# Side-chain variants of a nanobody against a phage terminase small subunit

The site considered here, on the small subunit of a phage terminase from Bacillales, posed a problem of mixed chemistry. Its largely helical surface placed aliphatic and aromatic side chains among amides and charged groups, so a binder had to cover nonpolar surface without leaving buried polar groups short of partners.

Target sequence: MCKIENQTKANMQRLGIYRPEFDQTIQIYSGLIEQYNSLLSELKKSQFKVVEPTTRNNDSMKKSPLIGVLETLRKDILTYSNCLGLTPMGLRKINDDMKNEQKKLSKLEEALINLN

Starting nanobody (VHH) sequence: QVQLVESGGGLVQPGGSLRLSCAASRSITIFDDMGWYRQAPGKERESVASHGLGGNIDYADSVKGRFTISRDNAKNTVYLQMNSLKPEDTAVYYCTTFSVARGELSWGQGTQVTVSS

Predicted structure:
Amino acid sequence: MCKIENQTKANMQRLGIYRPEFDQTIQIYSGLIEQYNSLLSELKKSQFKVVEPTTRNNDSMKKSPLIGVLETLRKDILTYSNCLGLTPMGLRKINDDMKNEQKKLSKLEEALINLN
Amino acid sequence: QVQLVESGGGLVQPGGSLRLSCAASRSITIFDDMGWYRQAPGKERESVASHGLGGNIDYADSVKGRFTISRDNAKNTVYLQMNSLKPEDTAVYYCTTFSVARGELSWGQGTQVTVSS
Repeated sequence: MCKIENQTKANMQRLGIYRPEFDQTIQIYSGLIEQYNSLLSELKKSQFKVVEPTTRNNDSMKKSPLIGVLETLRKDILTYSNCLGLTPMGLRKINDDMKNEQKKLSKLEEALINLN
Repeated sequence: QVQLVESGGGLVQPGGSLRLSCAASRSITIFDDMGWYRQAPGKERESVASHGLGGNIDYADSVKGRFTISRDNAKNTVYLQMNSLKPEDTAVYYCTTFSVARGELSWGQGTQVTVSS
């Protein structure tokens, strides 16, 4: 969905961590959120029916299949959130990588000056 | 686990307004779904409004145009502005949060809203 993609990109730009190399990951992340929201809406319509019978005569209960899918989506969304710097740990990681990249550029610039 | 505390309920005349608040005991992230449910006497609990991931907002048909959900993540609080209240809005209103990290729905204790002349 363009709205969620644009929001995610804007958030990363505001944090100073956006690069075009993230565009495919942003698209995947946005799609996961859309799917999560859609399935959560279905769960809400069922009055949060989180268990259902496993037999014809209601002798035992199990988690609704919808809860299992939501749990998987939650994990995937968290993984992609970290990759995009949208968690404290992920943001720190990206910022650290950017600092190391700047150090390498500064060392290269010093080396180029010294070659002349 | 998160504790949810509702406030702002009460008795109001038809056509009046109320603003419900729900404060969470832990930080609520942009990934957490927050919402309001209600249960009238003798009826099943029903969704009223939700504010979800990526700014996804949904309302029950019966409240569209009259109710507005909002949230303040810095205060860990979700709000429900209820305008043009009708007797059929009378119910116990429950705050909810669905944690992405835990896959669990948490409920508040509820706050009574009564619309009567």

All structures and effects on binding were computed, and are at best plausible estimates rather than measurements. Residues are numbered sequentially along each chain, not by an antibody scheme, and belong to the binder unless labelled as the target's.

In the starting model, F31 of CDR1 rested on target I77, while D33 touched target L40 and formed a salt bridge with target K44. In CDR2, S50 hydrogen-bonded to the same lysine, L53 lay against target I33, Y36 and I77, and N56 met target N37. In CDR3, F98, V100 and L105 contacted target L40, Y36 and F48, respectively, and framework Y37 also reached target F48. Each variant was built on and compared with the baseline, the best design up to that point.

## 1. L105E

With L105E in CDR3, affinity for the target was predicted to fall. Leucine had supplied a nonpolar partner for the ring of target F48, whereas the glutamate variant could not be placed with confidence. A carboxylate is costly to strip of water beside a phenyl ring, which may explain the loss. The starting design remained the baseline.

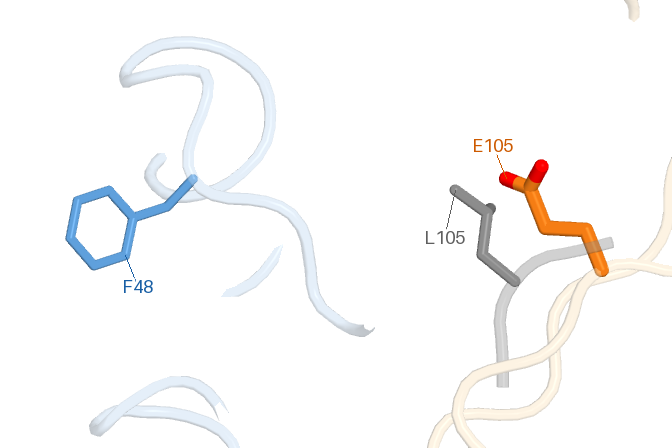
L105E beside target F48, with the old side chain in gray, the new one in orange and the target in blue. Only one of the repeated predictions is pictured each time, with dashes for its possible hydrogen bonds; the discussion ignores those that don't recur across predictions.

## 2. F31I and G103E

Together, F31I and G103E probably impaired binding, according to the prediction. F31 had leaned on target I77, while G103 in CDR3 had no persistent partner. Isoleucine has less reach than phenylalanine, and glutamate adds charge while restricting the backbone. Either could have been responsible, and no reliable binding geometry emerged. Neither was kept.

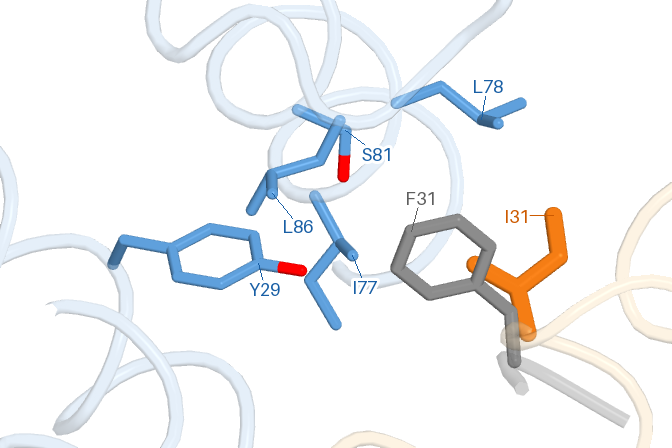
F31I with target Y29, I77, L78, S81 and L86.

## 3. S50R and L105V

Against the baseline, S50R with L105V was predicted to give a poorer binder. The hydrogen bond from S50 to target K44 and the contact of L105 with target F48 could not be confirmed in the uncertain complex that resulted. Arginine may have crowded or repelled the lysine, and valine may have fallen short of the ring, but their effects were not separated.

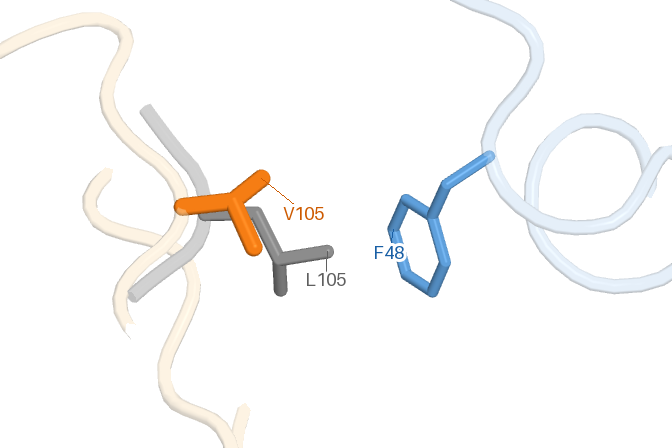
L105V near target F48, with the variant superimposed on the earlier design's pose.

## 4. D33S

D33S appeared to weaken binding in the model. The CDR1 aspartate had paired with target K44 and rested against target L40, and no dependable placement was found once it was replaced. Serine can form hydrogen bonds but is shorter and neutral, so the result suggested that the salt bridge helped anchor the binder. D33 was retained.

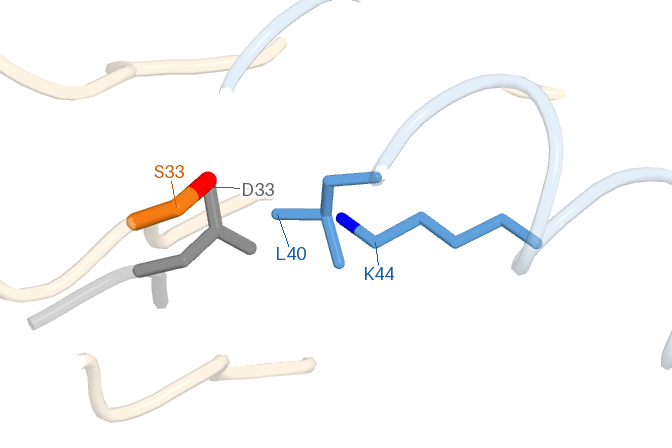
D33S with target L40 and K44.

## 5. L53S

The computed change in binding for L53S was a decrease. This CDR2 leucine had nestled among target I33, Y36 and I77 and made a backbone hydrogen bond with target N37. The variant's own contacts were uncertain. Since serine could in principle preserve a backbone bond, lost nonpolar bulk was the likelier cause.

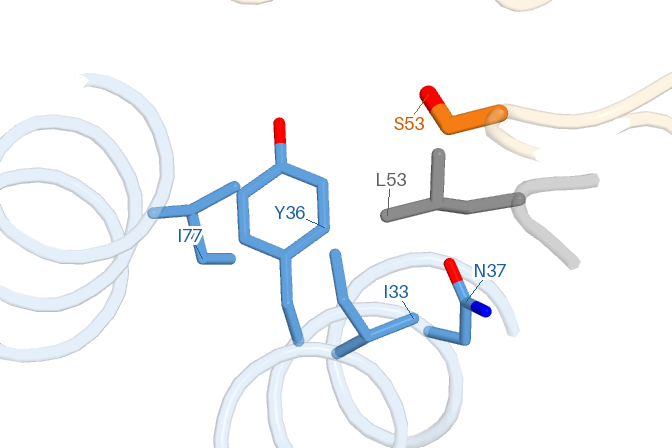
L53S with target I33, Y36, N37 and I77.

## 6. L53E

When the binder carried L53E, its affinity was expected to drop, and the complex was again poorly defined. Glutamate is much closer to leucine in size than serine is, but it would bring a negative charge to the patch formed by target I33, Y36 and I77. Volume alone seemed insufficient at this position.

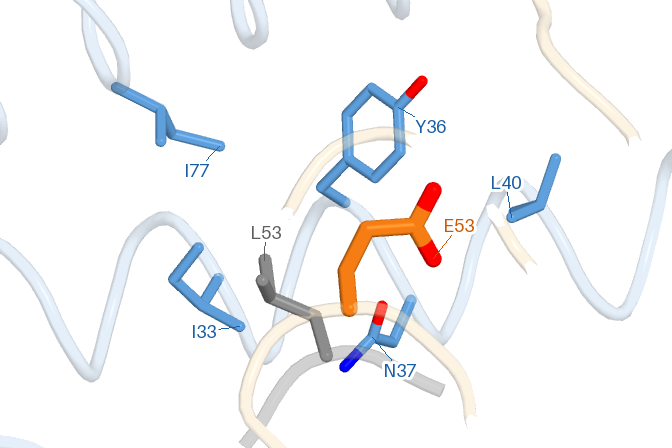
L53E with target I33, Y36, N37, L40 and I77.

## 7. L53R

L53R probably weakened binding, as modelled. No trustworthy arrangement replaced the leucine's contacts with target I33, Y36 and I77. Arginine has an aliphatic stem but ends in a strongly hydrated cation. With both signs of charge disfavored, the patch's nonpolar character offered a simpler explanation than any specific repulsion.

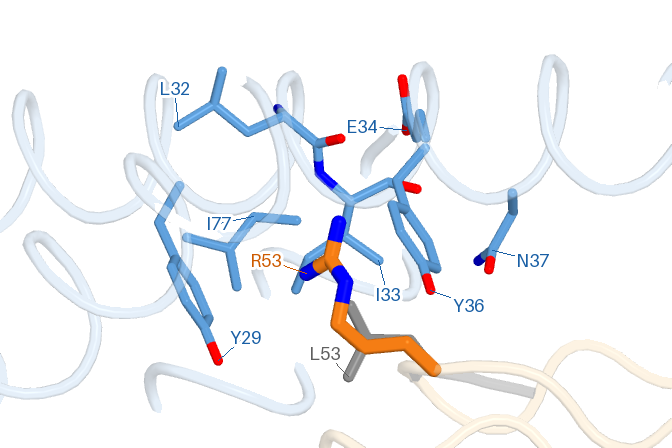
L53R overlaid on the earlier design's pose, among target residues including I33, E34, Y36, N37 and I77.

## 8. F31L and G54N

Relative to the baseline, F31L with G54N was predicted to leave a weaker binder. F31 had contacted target I77, and G54 in CDR2 had only grazed target I4 and Q7; the variant's position on the target was unresolved. Leucine lacks the broad aromatic face, while asparagine adds a side chain where there may have been little room. The loss could not be assigned to either alone.

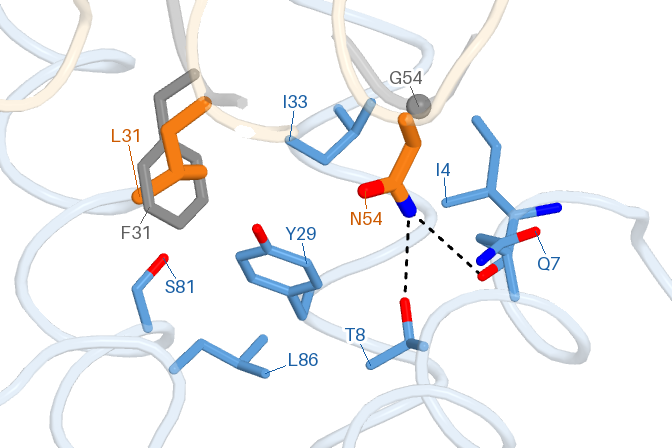
F31L and G54N among target residues including I4, Q7, Y29 and I33.

## 9. L53Y

L53Y appeared to have little effect on predicted binding. A large, uncharged ring could plausibly cover target I33, Y36 and I77 as leucine had, which would distinguish tyrosine from serine, glutamate and arginine. That reading remained tentative because this variant also lacked a reliable placement. The starting design stayed as the baseline.

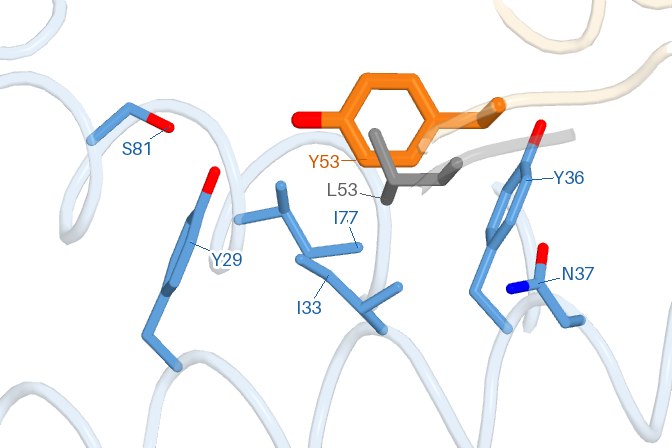
L53Y with target Y29, I33, Y36, N37, I77 and S81.

## 10. V100K

With V100K in CDR3, affinity was predicted to decline. Valine had pressed against target Y36, but the lysine's contacts could not be established. Exchanging a compact hydrocarbon for a flexible cation may have spoiled that fit, and the positive charge of nearby target R74 may have added to the cost.

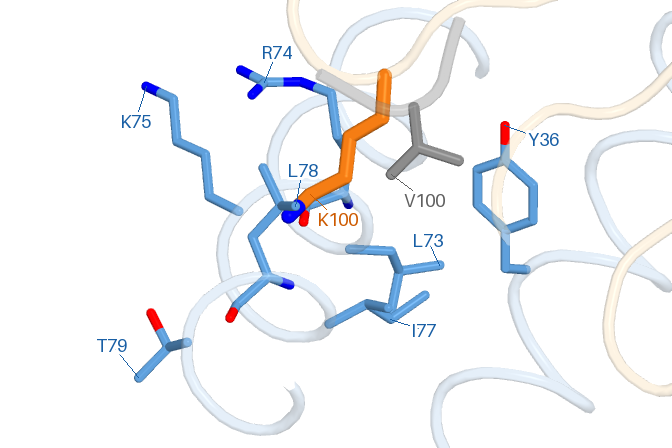
V100K superimposed on the earlier design's pose, near target residues including Y36, R74, K75 and I77.

## 11. I57T

I57T probably improved binding, according to the calculation. Neither isoleucine nor the smaller, more polar threonine made steady contact with the target from this CDR2 position. The binder shifted, however, and in CDR3, F98 gained a contact with target I67 and L105 a backbone hydrogen bond with target N58. Local contacts did not explain the shift. I57T was carried into the baseline.

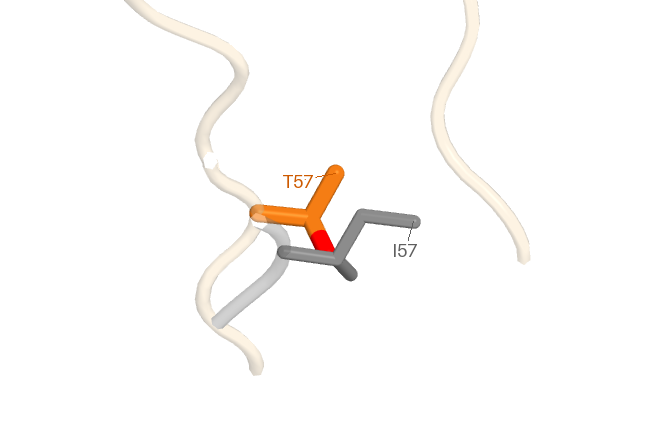
I57T, with no target residue close enough to be drawn.

## 12. G55D and A101R

Against the I57T baseline, G55D with A101R was predicted to make a better binder. Position 55 in CDR2 had no stable target contact before or after. In CDR3, A101 had touched target R74, and R101 did so too, bringing like charges close together. Arginines can stack despite their charge, and nearby target E71 might have eased the repulsion, but the contacts did not clearly account for the gain. Neither mutation was tested alone, and both were carried forward.

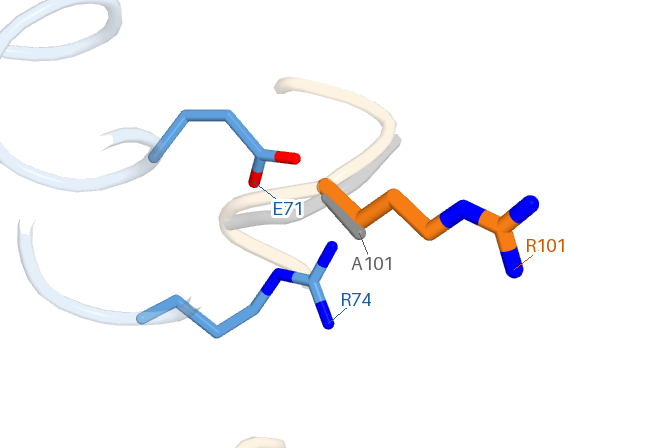
A101R with target E71 and R74.

## 13. L53F and V100F

L53F with V100F appeared to impair modelled binding severely. In the baseline, L53 still occupied the patch at target I33, Y36 and I77, while V100 lay against target Y36, L70 and E71. No credible complex was obtained with the two phenylalanines. Both mutations preserved nonpolar character, pointing to size or shape as the difficulty. The earlier tolerance of L53Y cast some suspicion on V100F, although that was on a different baseline and neither phenylalanine was isolated.

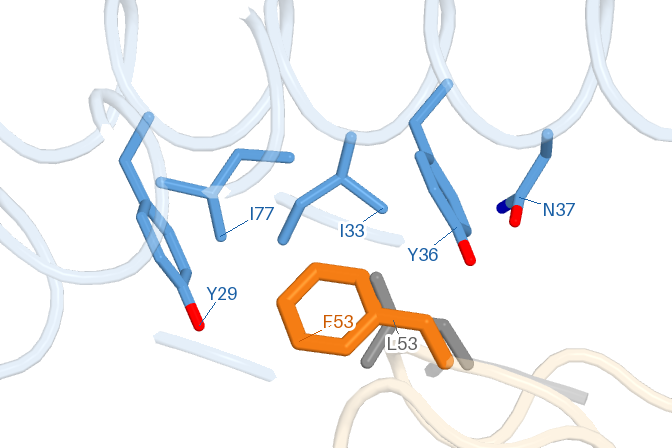
L53F with target Y29, I33, Y36, N37 and I77.

## 14. F31R

For F31R, the predicted change in binding was a large decrease. F31 had lain against target R74 and I77 and shared a backbone hydrogen bond with target Y36. Arginine merely brushed target Y36 and R74, and the binder moved, bringing framework Y37 onto target F48 without making up the loss. The ring presumably suited the isoleucine and the hydrocarbon stem of target R74 far better than another cation did.

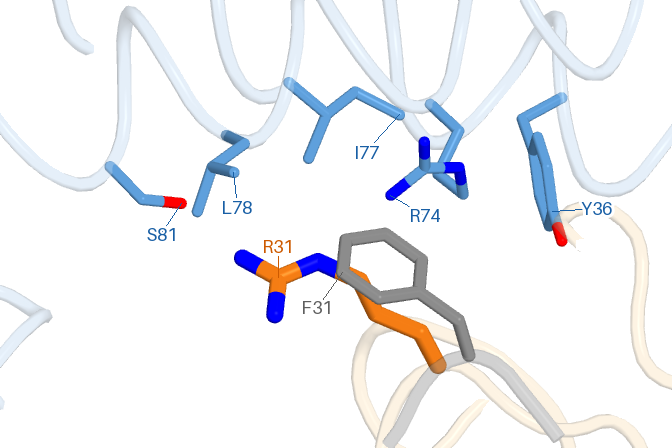
F31R with target Y36, R74, I77, L78 and S81.

## 15. G103T

Once the binder carried G103T, its affinity was expected to rise. Glycine had only skimmed target N58, M61, K62 and I67, whereas threonine settled against target M61, K62 and I67. A small, neutral, branched side chain apparently filled spare room beside CDR3, without the length and charge of the glutamate tried there alongside F31I. The gain came despite loss of the backbone hydrogen bond between F31 and target Y36, and G103T joined the baseline.

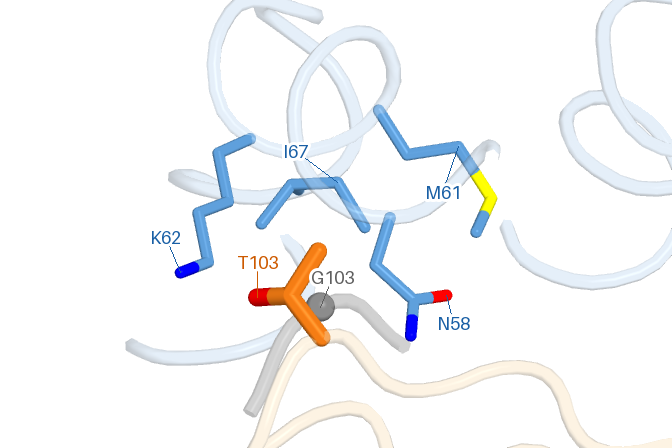
G103T with target N58, M61, K62 and I67.

## 16. G52I and N56W

G52I with N56W probably impaired binding greatly, by the model's estimate. In CDR2, G52 had lacked a steady partner, but I52 met target N37 and L40; W56 kept the asparagine's contact with target N37 and added target S41. The binder shifted, restoring the backbone bond between F31 and target Y36 and bringing Y37 against target K44. Meanwhile, T103 lost target I67 and L105 lost target M61. Added bulk in CDR2 may thus have levered CDR3 out of position.

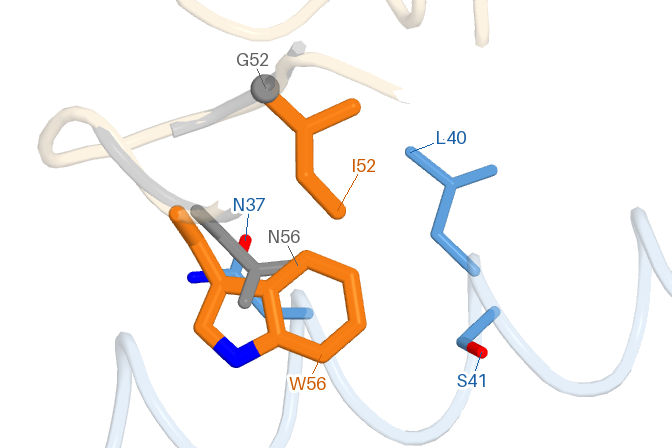
G52I and N56W with target N37, L40 and S41.

## 17. N56W

Against the same baseline, N56W alone was predicted to yield a poorer binder. Tryptophan contacted target N37, as asparagine had. Elsewhere, F31 regained its backbone bond with target Y36, D33 packed against target K44, and Y37 met target F48. These additions did not explain the decline, although a small amide may better suit the polar target N37. The milder loss than in the double variant suggested that G52I had done further harm in that pairing. N56W was not kept.

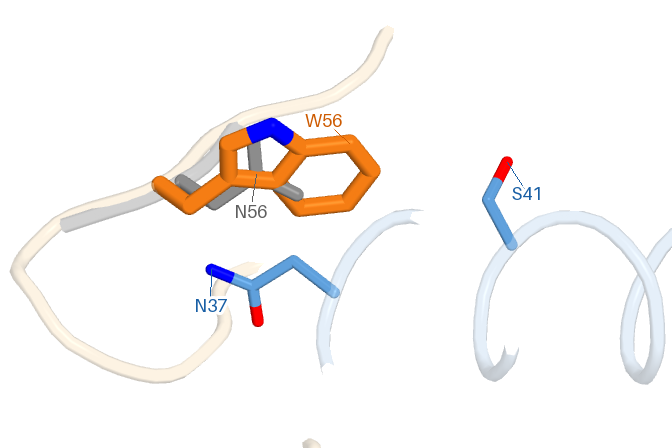
N56W with target N37 and S41.

## The final design and what the target wants

The best design overall carried I57T, G55D, A101R and G103T. It was predicted to bind far better than the starting nanobody, with moderate confidence in the modelled interface.

Final sequence: QVQLVESGGGLVQPGGSLRLSCAASRSITIFDDMGWYRQAPGKERESVASHGLGDNTDYADSVKGRFTISRDNAKNTVYLQMNSLKPEDTAVYYCTTFSVRRTELSWGQGTQVTVSS

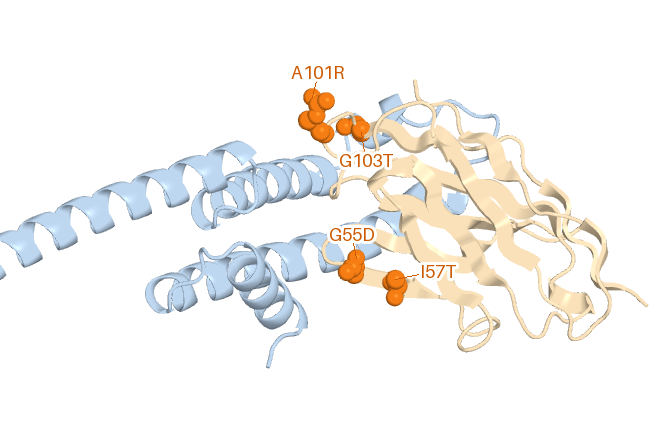
The whole final complex, with the target in pale blue, the binder in pale orange and side chains that differ from the start as orange spheres.

The predictions favored nonpolar side chains sized to their surroundings. These were an aromatic ring at position 31 against target R74, I77 and L78, leucine at 53 against target I33, Y36 and I77 (with tyrosine apparently tolerated), and a compact valine at 100 against target Y36, L70 and E71. Small, neutral threonine was preferred to glycine at 103, where it met target M61, K62 and I67. L105 covered target F48, V51 and M61 and made a backbone hydrogen bond with target N58. F98 on target L40, L43, F48 and M61, and framework R45 and W107 on target P53, extended the interface but were never varied.

Among polar positions, the predictions favored keeping acidic D33 and small, hydrogen-bonding S50 beside target K44, and a modest amide at 56 beside target N37. They also favored T57 and the pairing of D55 with R101, for reasons the contacts left open.

They disfavored charge at positions 31, 53, 100 and 105, serine at 33 or 53, added bulk at 52 and 56, and phenylalanine at 53 and 100 together. New contacts were not sufficient in themselves, since filling spare room at 103 improved predicted binding, whereas enlarging those CDR2 side chains created contacts and still lowered it.